The target is a DUF4279 domain-containing protein from Planctomycetota.

Target sequence: MNTSSSRIKPISTGIDLCIRSDSLDLEIVSFQLGIKPTSGFEKGQPYVGREKRGSEIVAVERVRPFGVWHFCTSESLHSNNVEDHVKLLVDALTPAKSAIARMIADPQFCVKITIWVLGYTFDLSAACLASLSSFAEQVTITCWENEEGNFM

Starting minibinder sequence: ERKLKILIVPIDGDNGSRTVEVEVEVGEEPETPEELEELLVDELFDVLDEYADRFGLDGPFVVDIDGVFYISDNLYKFVVYVNDVIVIVHVRVR

A model of the two together, with the target as the first chain:
Amino acid sequence: MNTSSSRIKPISTGIDLCIRSDSLDLEIVSFQLGIKPTSGFEKGQPYVGREKRGSEIVAVERVRPFGVWHFCTSESLHSNNVEDHVKLLVDALTPAKSAIARMIADPQFCVKITIWVLGYTFDLSAACLASLSSFAEQVTITCWENEEGNFM
Amino acid sequence: ERKLKILIVPIDGDNGSRTVEVEVEVGEEPETPEELEELLVDELFDVLDEYADRFGLDGPFVVDIDGVFYISDNLYKFVVYVNDVIVIVHVRVR
Repeated sequence: MNTSSSRIKPISTGIDLCIRSDSLDLEIVSFQLGIKPTSGFEKGQPYVGREKRGSEIVAVERVRPFGVWHFCTSESLHSNNVEDHVKLLVDALTPAKSAIARMIADPQFCVKITIWVLGYTFDLSAACLASLSSFAEQVTITCWENEEGNFM
Repeated sequence: ERKLKILIVPIDGDNGSRTVEVEVEVGEEPETPEELEELLVDELFDVLDEYADRFGLDGPFVVDIDGVFYISDNLYKFVVYVNDVIVIVHVRVR
């Protein structure tokens, strides 16, 4: 960032890749993709959630009803340019294209991409669009306006 | 005097159009991500009580915050699980 710091908008653009399966093994998926997930869990894994009971928030013990493998580009890339995030994801996933294609074809797996866009408009090249379609059964785009004048 | 601007979108659902944007006033600015998480959990239950039908969610709700990312000054992204749904929550502290 070599521009005036007082004019730089907060960055909330990014991409989330989510893989869901009852048979998901976090280590196997991470190995097949060559990527460390941002978050995830396996079916049956215990966790402690929070539940509101009256006016109090209490800890409750639960188990995960399915497995999730999740990767987020905005953890490591701070750019409002959607194509930067697409390139990061595509570069990371291209070596694993066969593994992702097998997951997408498998009815036990659900592979989805969500793109978060700061602003009303953005540009994606035809090449970026084609690449994204290779890595998910569904792509969702959600636009969020910056509060510095875009939440009017 | 500080406000939380909360944007909630399920990422493992079928509808990207089910977005809820909420602004919440807080009495004290959180000093740590852990303090912000505690404020977020409290406010999330209020937001869910009012807007959960937009997400296809029914109570009672169990909330699990699995990750937090500092995106920029005053802007945080949380990976949140509400029952069986993965929800991304963006929070701006004003």

All structures and effects on binding are computed predictions, not measurements.

## Trial 1

With leucine in place of Ile71 and phenylalanine in place of His90, the binder ranks far higher than the starting design and becomes the parent sequence. Ile71 only grazes the target, whereas Leu71, on strand 3, forms a backbone hydrogen bond with target Ile11 and packs against it and Trp116. On strand 5, Phe90 keeps the histidine's contacts with target Trp116 and Trp144, which may suit a less polar ring. Either edit could account for the gain.

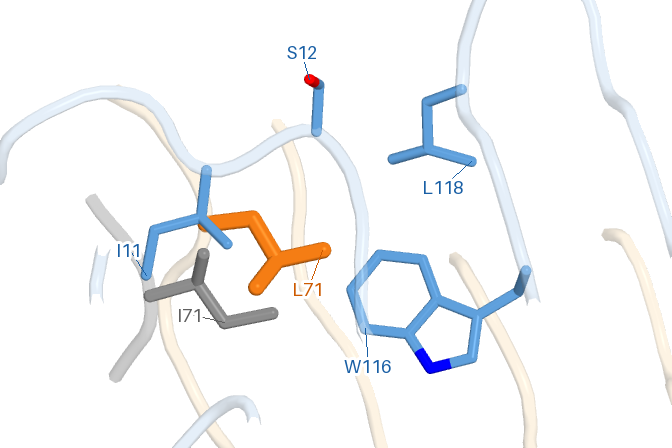
Leucine (orange) in place of Ile71 (gray), with target Ile11, Ser12, Trp116 and Leu118 (blue). These views use one predicted model apiece and draw its polar contacts as dashes; the text counts only contacts that most of the models share.

## Trial 2

Tryptophan in place of Glu21 and arginine in place of Asp64 leave the rank about the same as the parent sequence's. Trp21 reaches target Asn150. The new arginine trades a salt bridge with target Arg64 for a close approach of like charges, perhaps offset by its hydrogen bond to the target's Val48 backbone. The binder shifts, losing the Leu71 backbone bond. Neither edit is kept.

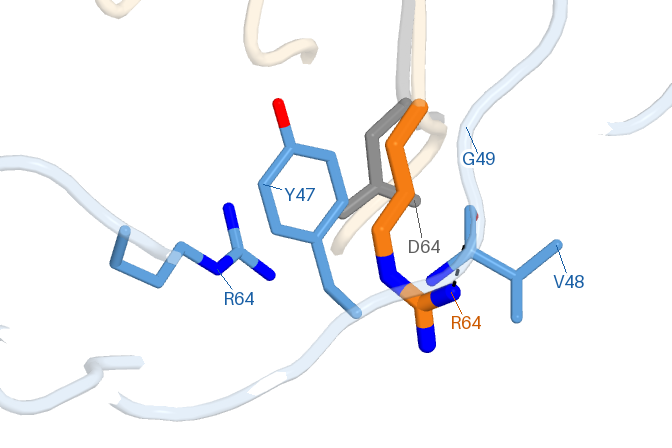
Arginine in place of Asp64, with target Tyr47, Val48 and Arg64.

## Trial 3

A design with tyrosine in place of Leu7, arginine in place of Asn74 and leucine in place of Asp84 ranks far lower. Position 7 still touches target Trp144, and position 74 still lacks a steady partner. Loop residue 84 loses its hydrogen bond to target Tyr47 and salt bridge to Arg64, while its backbone bonds to target Arg20. The binder shifts, possibly to accommodate a bulkier side chain.

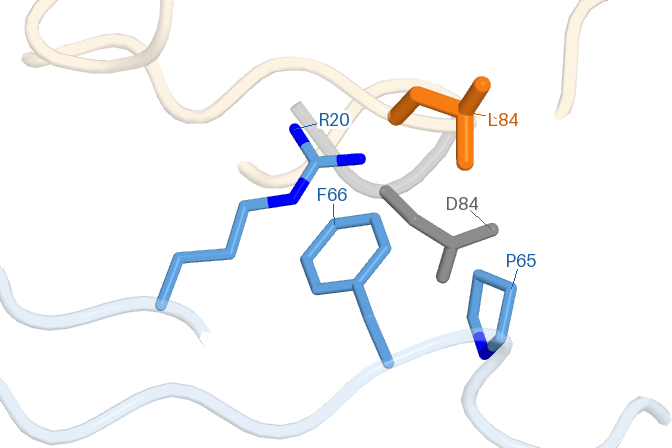
Leucine in place of Asp84, with the old binder overlaid on the new pose beside target Arg20, Pro65 and Phe66.

## Trial 4

Isoleucine in place of Val63, glutamine in place of Tyr70 and asparagine in place of Arg94 together rank higher, giving the new parent sequence. Ile63 preserves a backbone bond with target Arg50, Gln70 rests against target Ile8, and Asn94 gives up a salt bridge with target Glu145. Elsewhere, binder Asp12 gains a salt bridge to target Lys112, and Gly13 a hydrogen bond to target Gln138. These additions may outweigh the loss, though no edit can be credited alone.

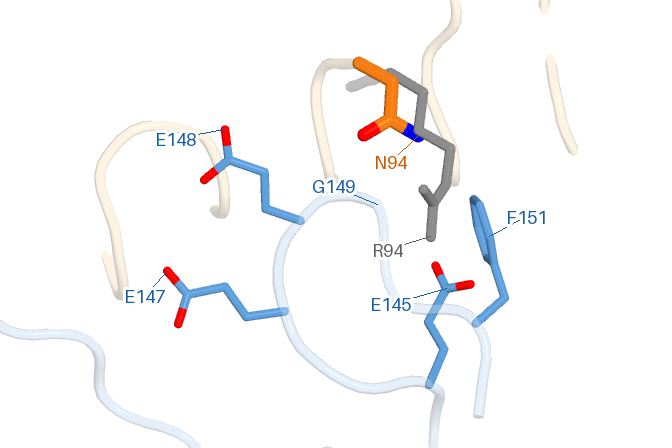
Asparagine in place of Arg94, with target Glu145, Glu147 and Glu148.

## Trial 5

With phenylalanine in place of Leu71, tryptophan in place of Phe90 and asparagine in place of Arg92, the binder ranks far lower. Phe71 leaves target Ile11 and Trp116 for Ser74 and His78, losing the backbone bond, which suggests that the ring fits the leucine's site poorly. Trp90 retains both target tryptophans, while Asn92 loses contact with target Glu147.

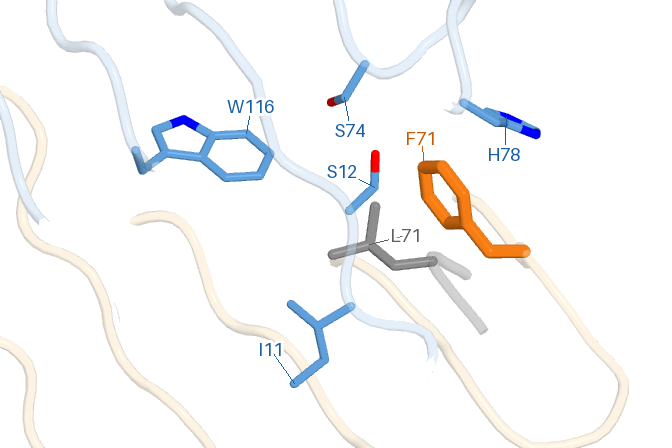
Phenylalanine in place of Leu71, with target Ile11, Ser74, His78 and Trp116.

## Trial 6

The rank hardly moves with serine in place of Gly13, aspartate in place of Glu21 and glutamate in place of Asp64, so the parent sequence stays. Ser13 keeps the backbone bond to target Lys112 but not to Gln138. The two acids still engage target Trp144 and Arg64, respectively, suggesting that their length matters little.

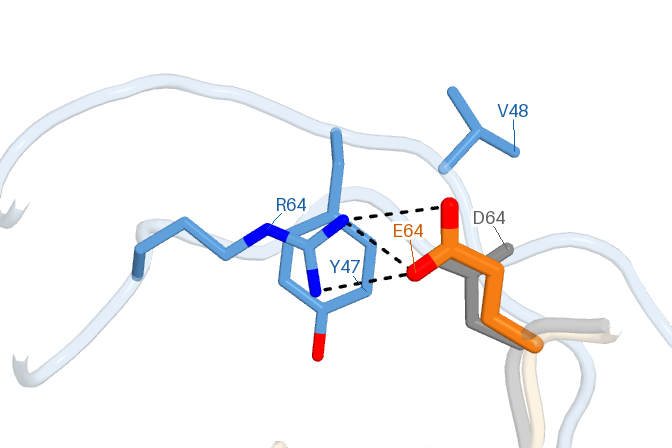
Glutamate in place of Asp64, with target Tyr47, Val48 and Arg64.

## Trial 7

Arginine in place of Lys5, aspartate in place of Glu21 and isoleucine in place of Val62 rank about level with the parent sequence and are not kept. Arg5 exchanges a salt bridge with target Glu145 for contact with Trp144, to which binder Asp21 still bonds. Ile62, branched and hydrophobic like valine, covers much the same surface.

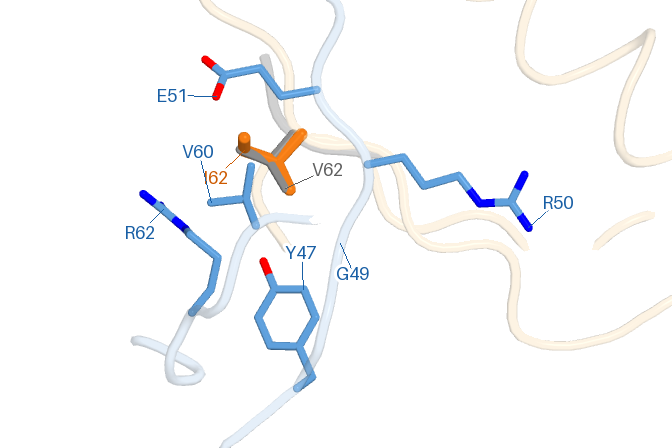
Isoleucine in place of Val62, with target Gly49, Glu51, Val60 and Arg62.

## Trial 8

The binder ranks lower with alanine in place of Val62 and lysine in place of Arg92. The loop valine lies across target Gly49, Glu51, Val60 and Arg62, but alanine reaches only Arg62. Lys92 merely brushes target Glu147, and binder Asp12 loses its salt bridge to target Lys112. Reduced packing at either edited site could be responsible.

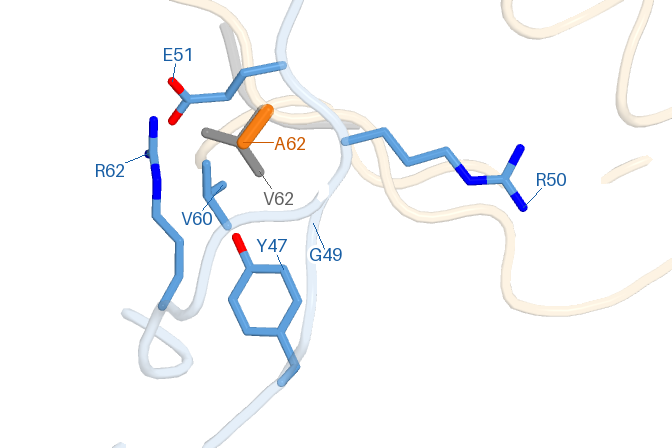
Alanine in place of Val62, with target Gly49, Glu51, Val60 and Arg62.

## Trial 9

Tryptophan in place of binder Ile11, paired with phenylalanine in place of Asp84, ranks lower. Trp11 leaves target Thr114 for Cys18, Arg20, Cys110 and Lys112, apparently crowding out binder Asp12, which loses contacts there. Phe84, like the earlier leucine, gives up target Tyr47 and Arg64 and bonds through its backbone to Arg20.

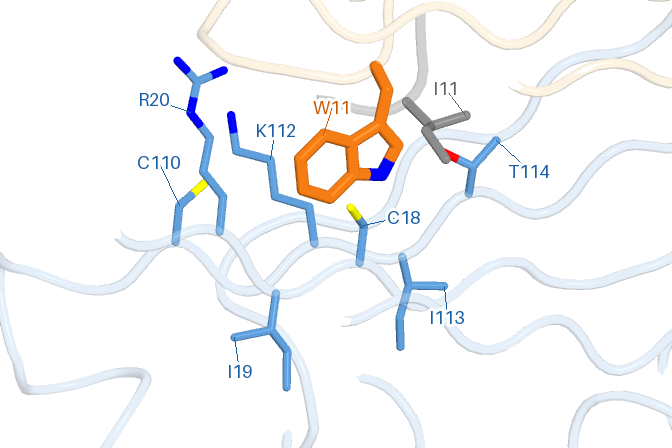
Tryptophan in place of binder Ile11, with target Cys18, Arg20, Lys112 and Thr114.

## Trial 10

Alanine in place of Asp84 and methionine in place of Asn94 make little difference to the rank and are not adopted. Ala84 loses the polar bonds to target Tyr47 and Arg64 but sits against Phe41, Pro65 and Phe66. Met94 only skims target Glu147. The aspartate's bonds thus seem dispensable, and any penalty from leucine or phenylalanine here more likely reflects bulk.

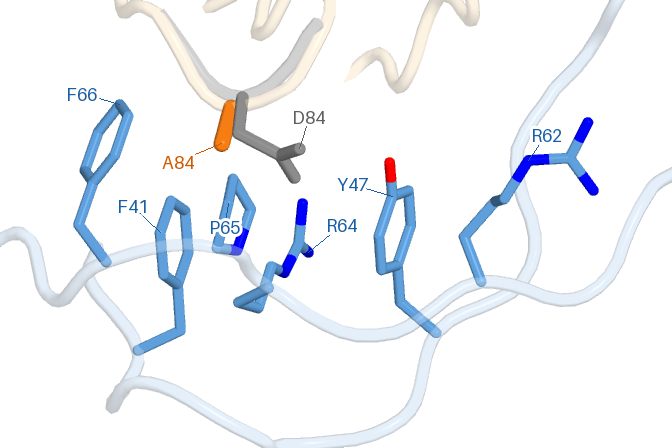
Alanine in place of Asp84, with target Phe41, Tyr47, Arg64, Pro65 and Phe66.

## Trial 11

With valine in place of Thr19 and proline in place of Glu21, the design ranks lower. Val19 makes fuller contact with target Thr142, but Pro21 loses the hydrogen bond and packing with target Trp144. Since tryptophan is tolerated at position 21 without that bond, the cost may come from proline's constrained backbone disturbing strand 2.

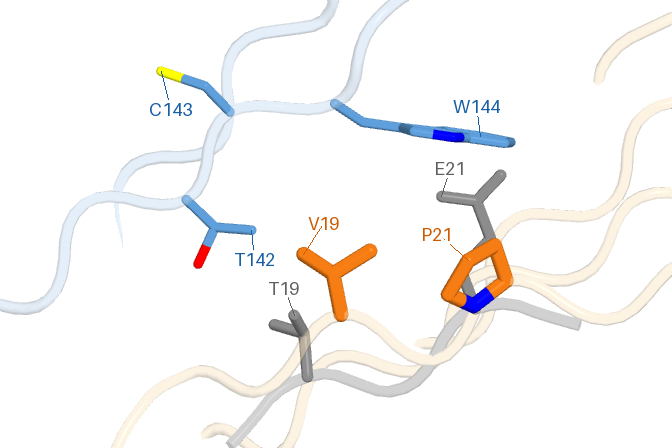
Proline in place of Glu21 and valine in place of Thr19, with target Thr142 and Trp144.

## Trial 12

Glutamate in place of Asp42, methionine in place of Leu71 and valine in place of Asn74 rank lower than the parent sequence. Glu42 meets target Ile57, and Val74 has no lasting contact. Met71, like phenylalanine, loses the backbone bond and the packing against target Ile11 and Trp116, suggesting that shape matters here as well as hydrophobicity.

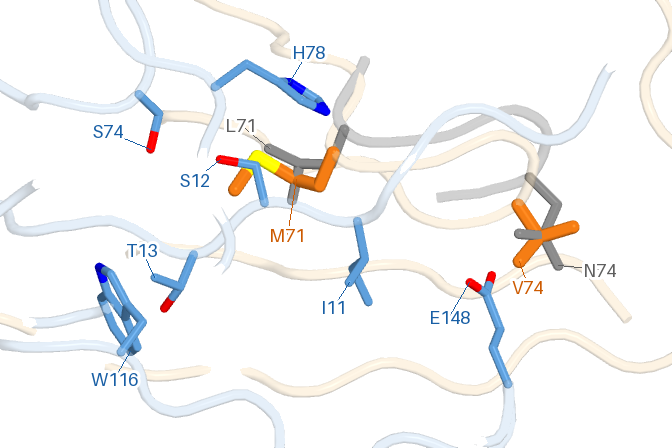
Methionine in place of Leu71 and valine in place of Asn74, with target Ile11, Ser12, Ser74 and Trp116.

## Trial 13

A binder carrying tyrosine in place of both Gly13 and Ile63, and threonine in place of Arg92, ranks lower. The tyrosines keep their respective backbone bonds to target Lys112 and Arg50. Tyr13 loses target Gln138, but so does the tolerated serine. Likelier costs are Thr92 losing target Glu147 and binder Glu38 losing its salt bridge to target Arg50.

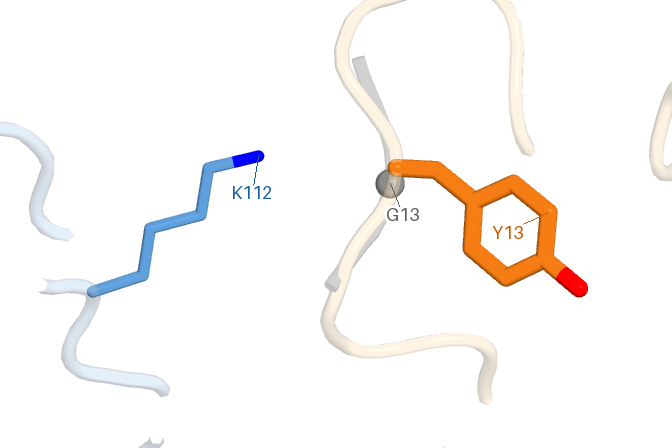
Tyrosine in place of Gly13, with target Lys112.

## Trial 14

The rank is essentially unchanged by tyrosine in place of Ser72 and threonine in place of Val79, and neither is retained. Tyr72 stays against target Pro10 and adds a hydrogen bond to Arg7, while the more polar Thr79 largely withdraws from target His70. The effects may cancel, or both may be small.

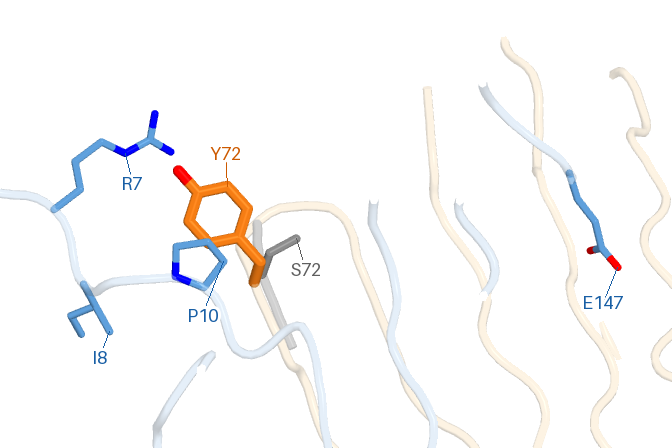
Tyrosine in place of Ser72, with target Arg7 and Pro10.

## Trial 15

Asparagine in place of Val9 and aspartate in place of Glu38 give a design that ranks lower. Asp38, on the helix, keeps the salt bridge to target Arg50. Asn9 swaps packing on target Thr142 for a hydrogen bond and touches Trp116, while binder Glu21 loses its bond to target Trp144. Burying a polar amide may cost more than its new bond returns.

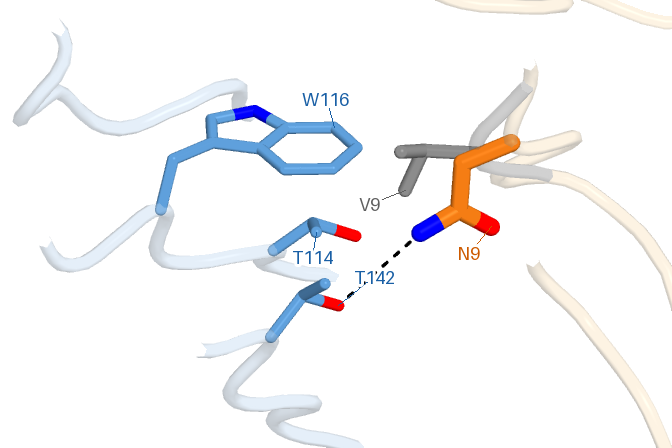
Asparagine in place of Val9, with target Thr114, Trp116 and Thr142.

## Final design

The best design carries the edits of trials 1 and 4 and ranks far higher than the start, with a confidently predicted interface.

Final sequence: ERKLKILIVPIDGDNGSRTVEVEVEVGEEPETPEELEELLVDELFDVLDEYADRFGLDGPFVIDIDGVFQLSDNLYKFVVYVNDVIVIVFVRVN

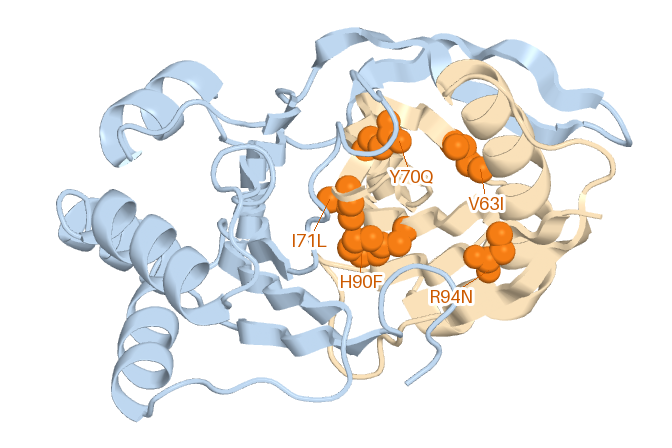
The final complex, with the target pale blue, the binder pale orange and side chains that differ from the start as orange spheres.

The predictions favor hydrophobic packing around target Ile11, Trp116 and Trp144, supplied by leucine at binder position 71 and phenylalanine at 90. They also favor valine at 9, valine or isoleucine at 62, and arginine at 92 beside target Glu147. Acidic side chains complement the target's basic ones: binder Asp12 faces Arg20 and Lys112, binder Glu37 and Glu38 face Arg50, and binder Asp46 faces Lys52. Backbone hydrogen bonds from positions 13, 63 and 71 add to the modelled interface.

Position 64 tolerates either charge, and 84 accepts alanine. Lower-ranking designs suggest avoiding phenylalanine or methionine at 71, alanine at 62, proline at 21, asparagine at 9, and bulky additions at loop positions 11, 13 and 84. Because every trial combines edits, each preference remains an inference.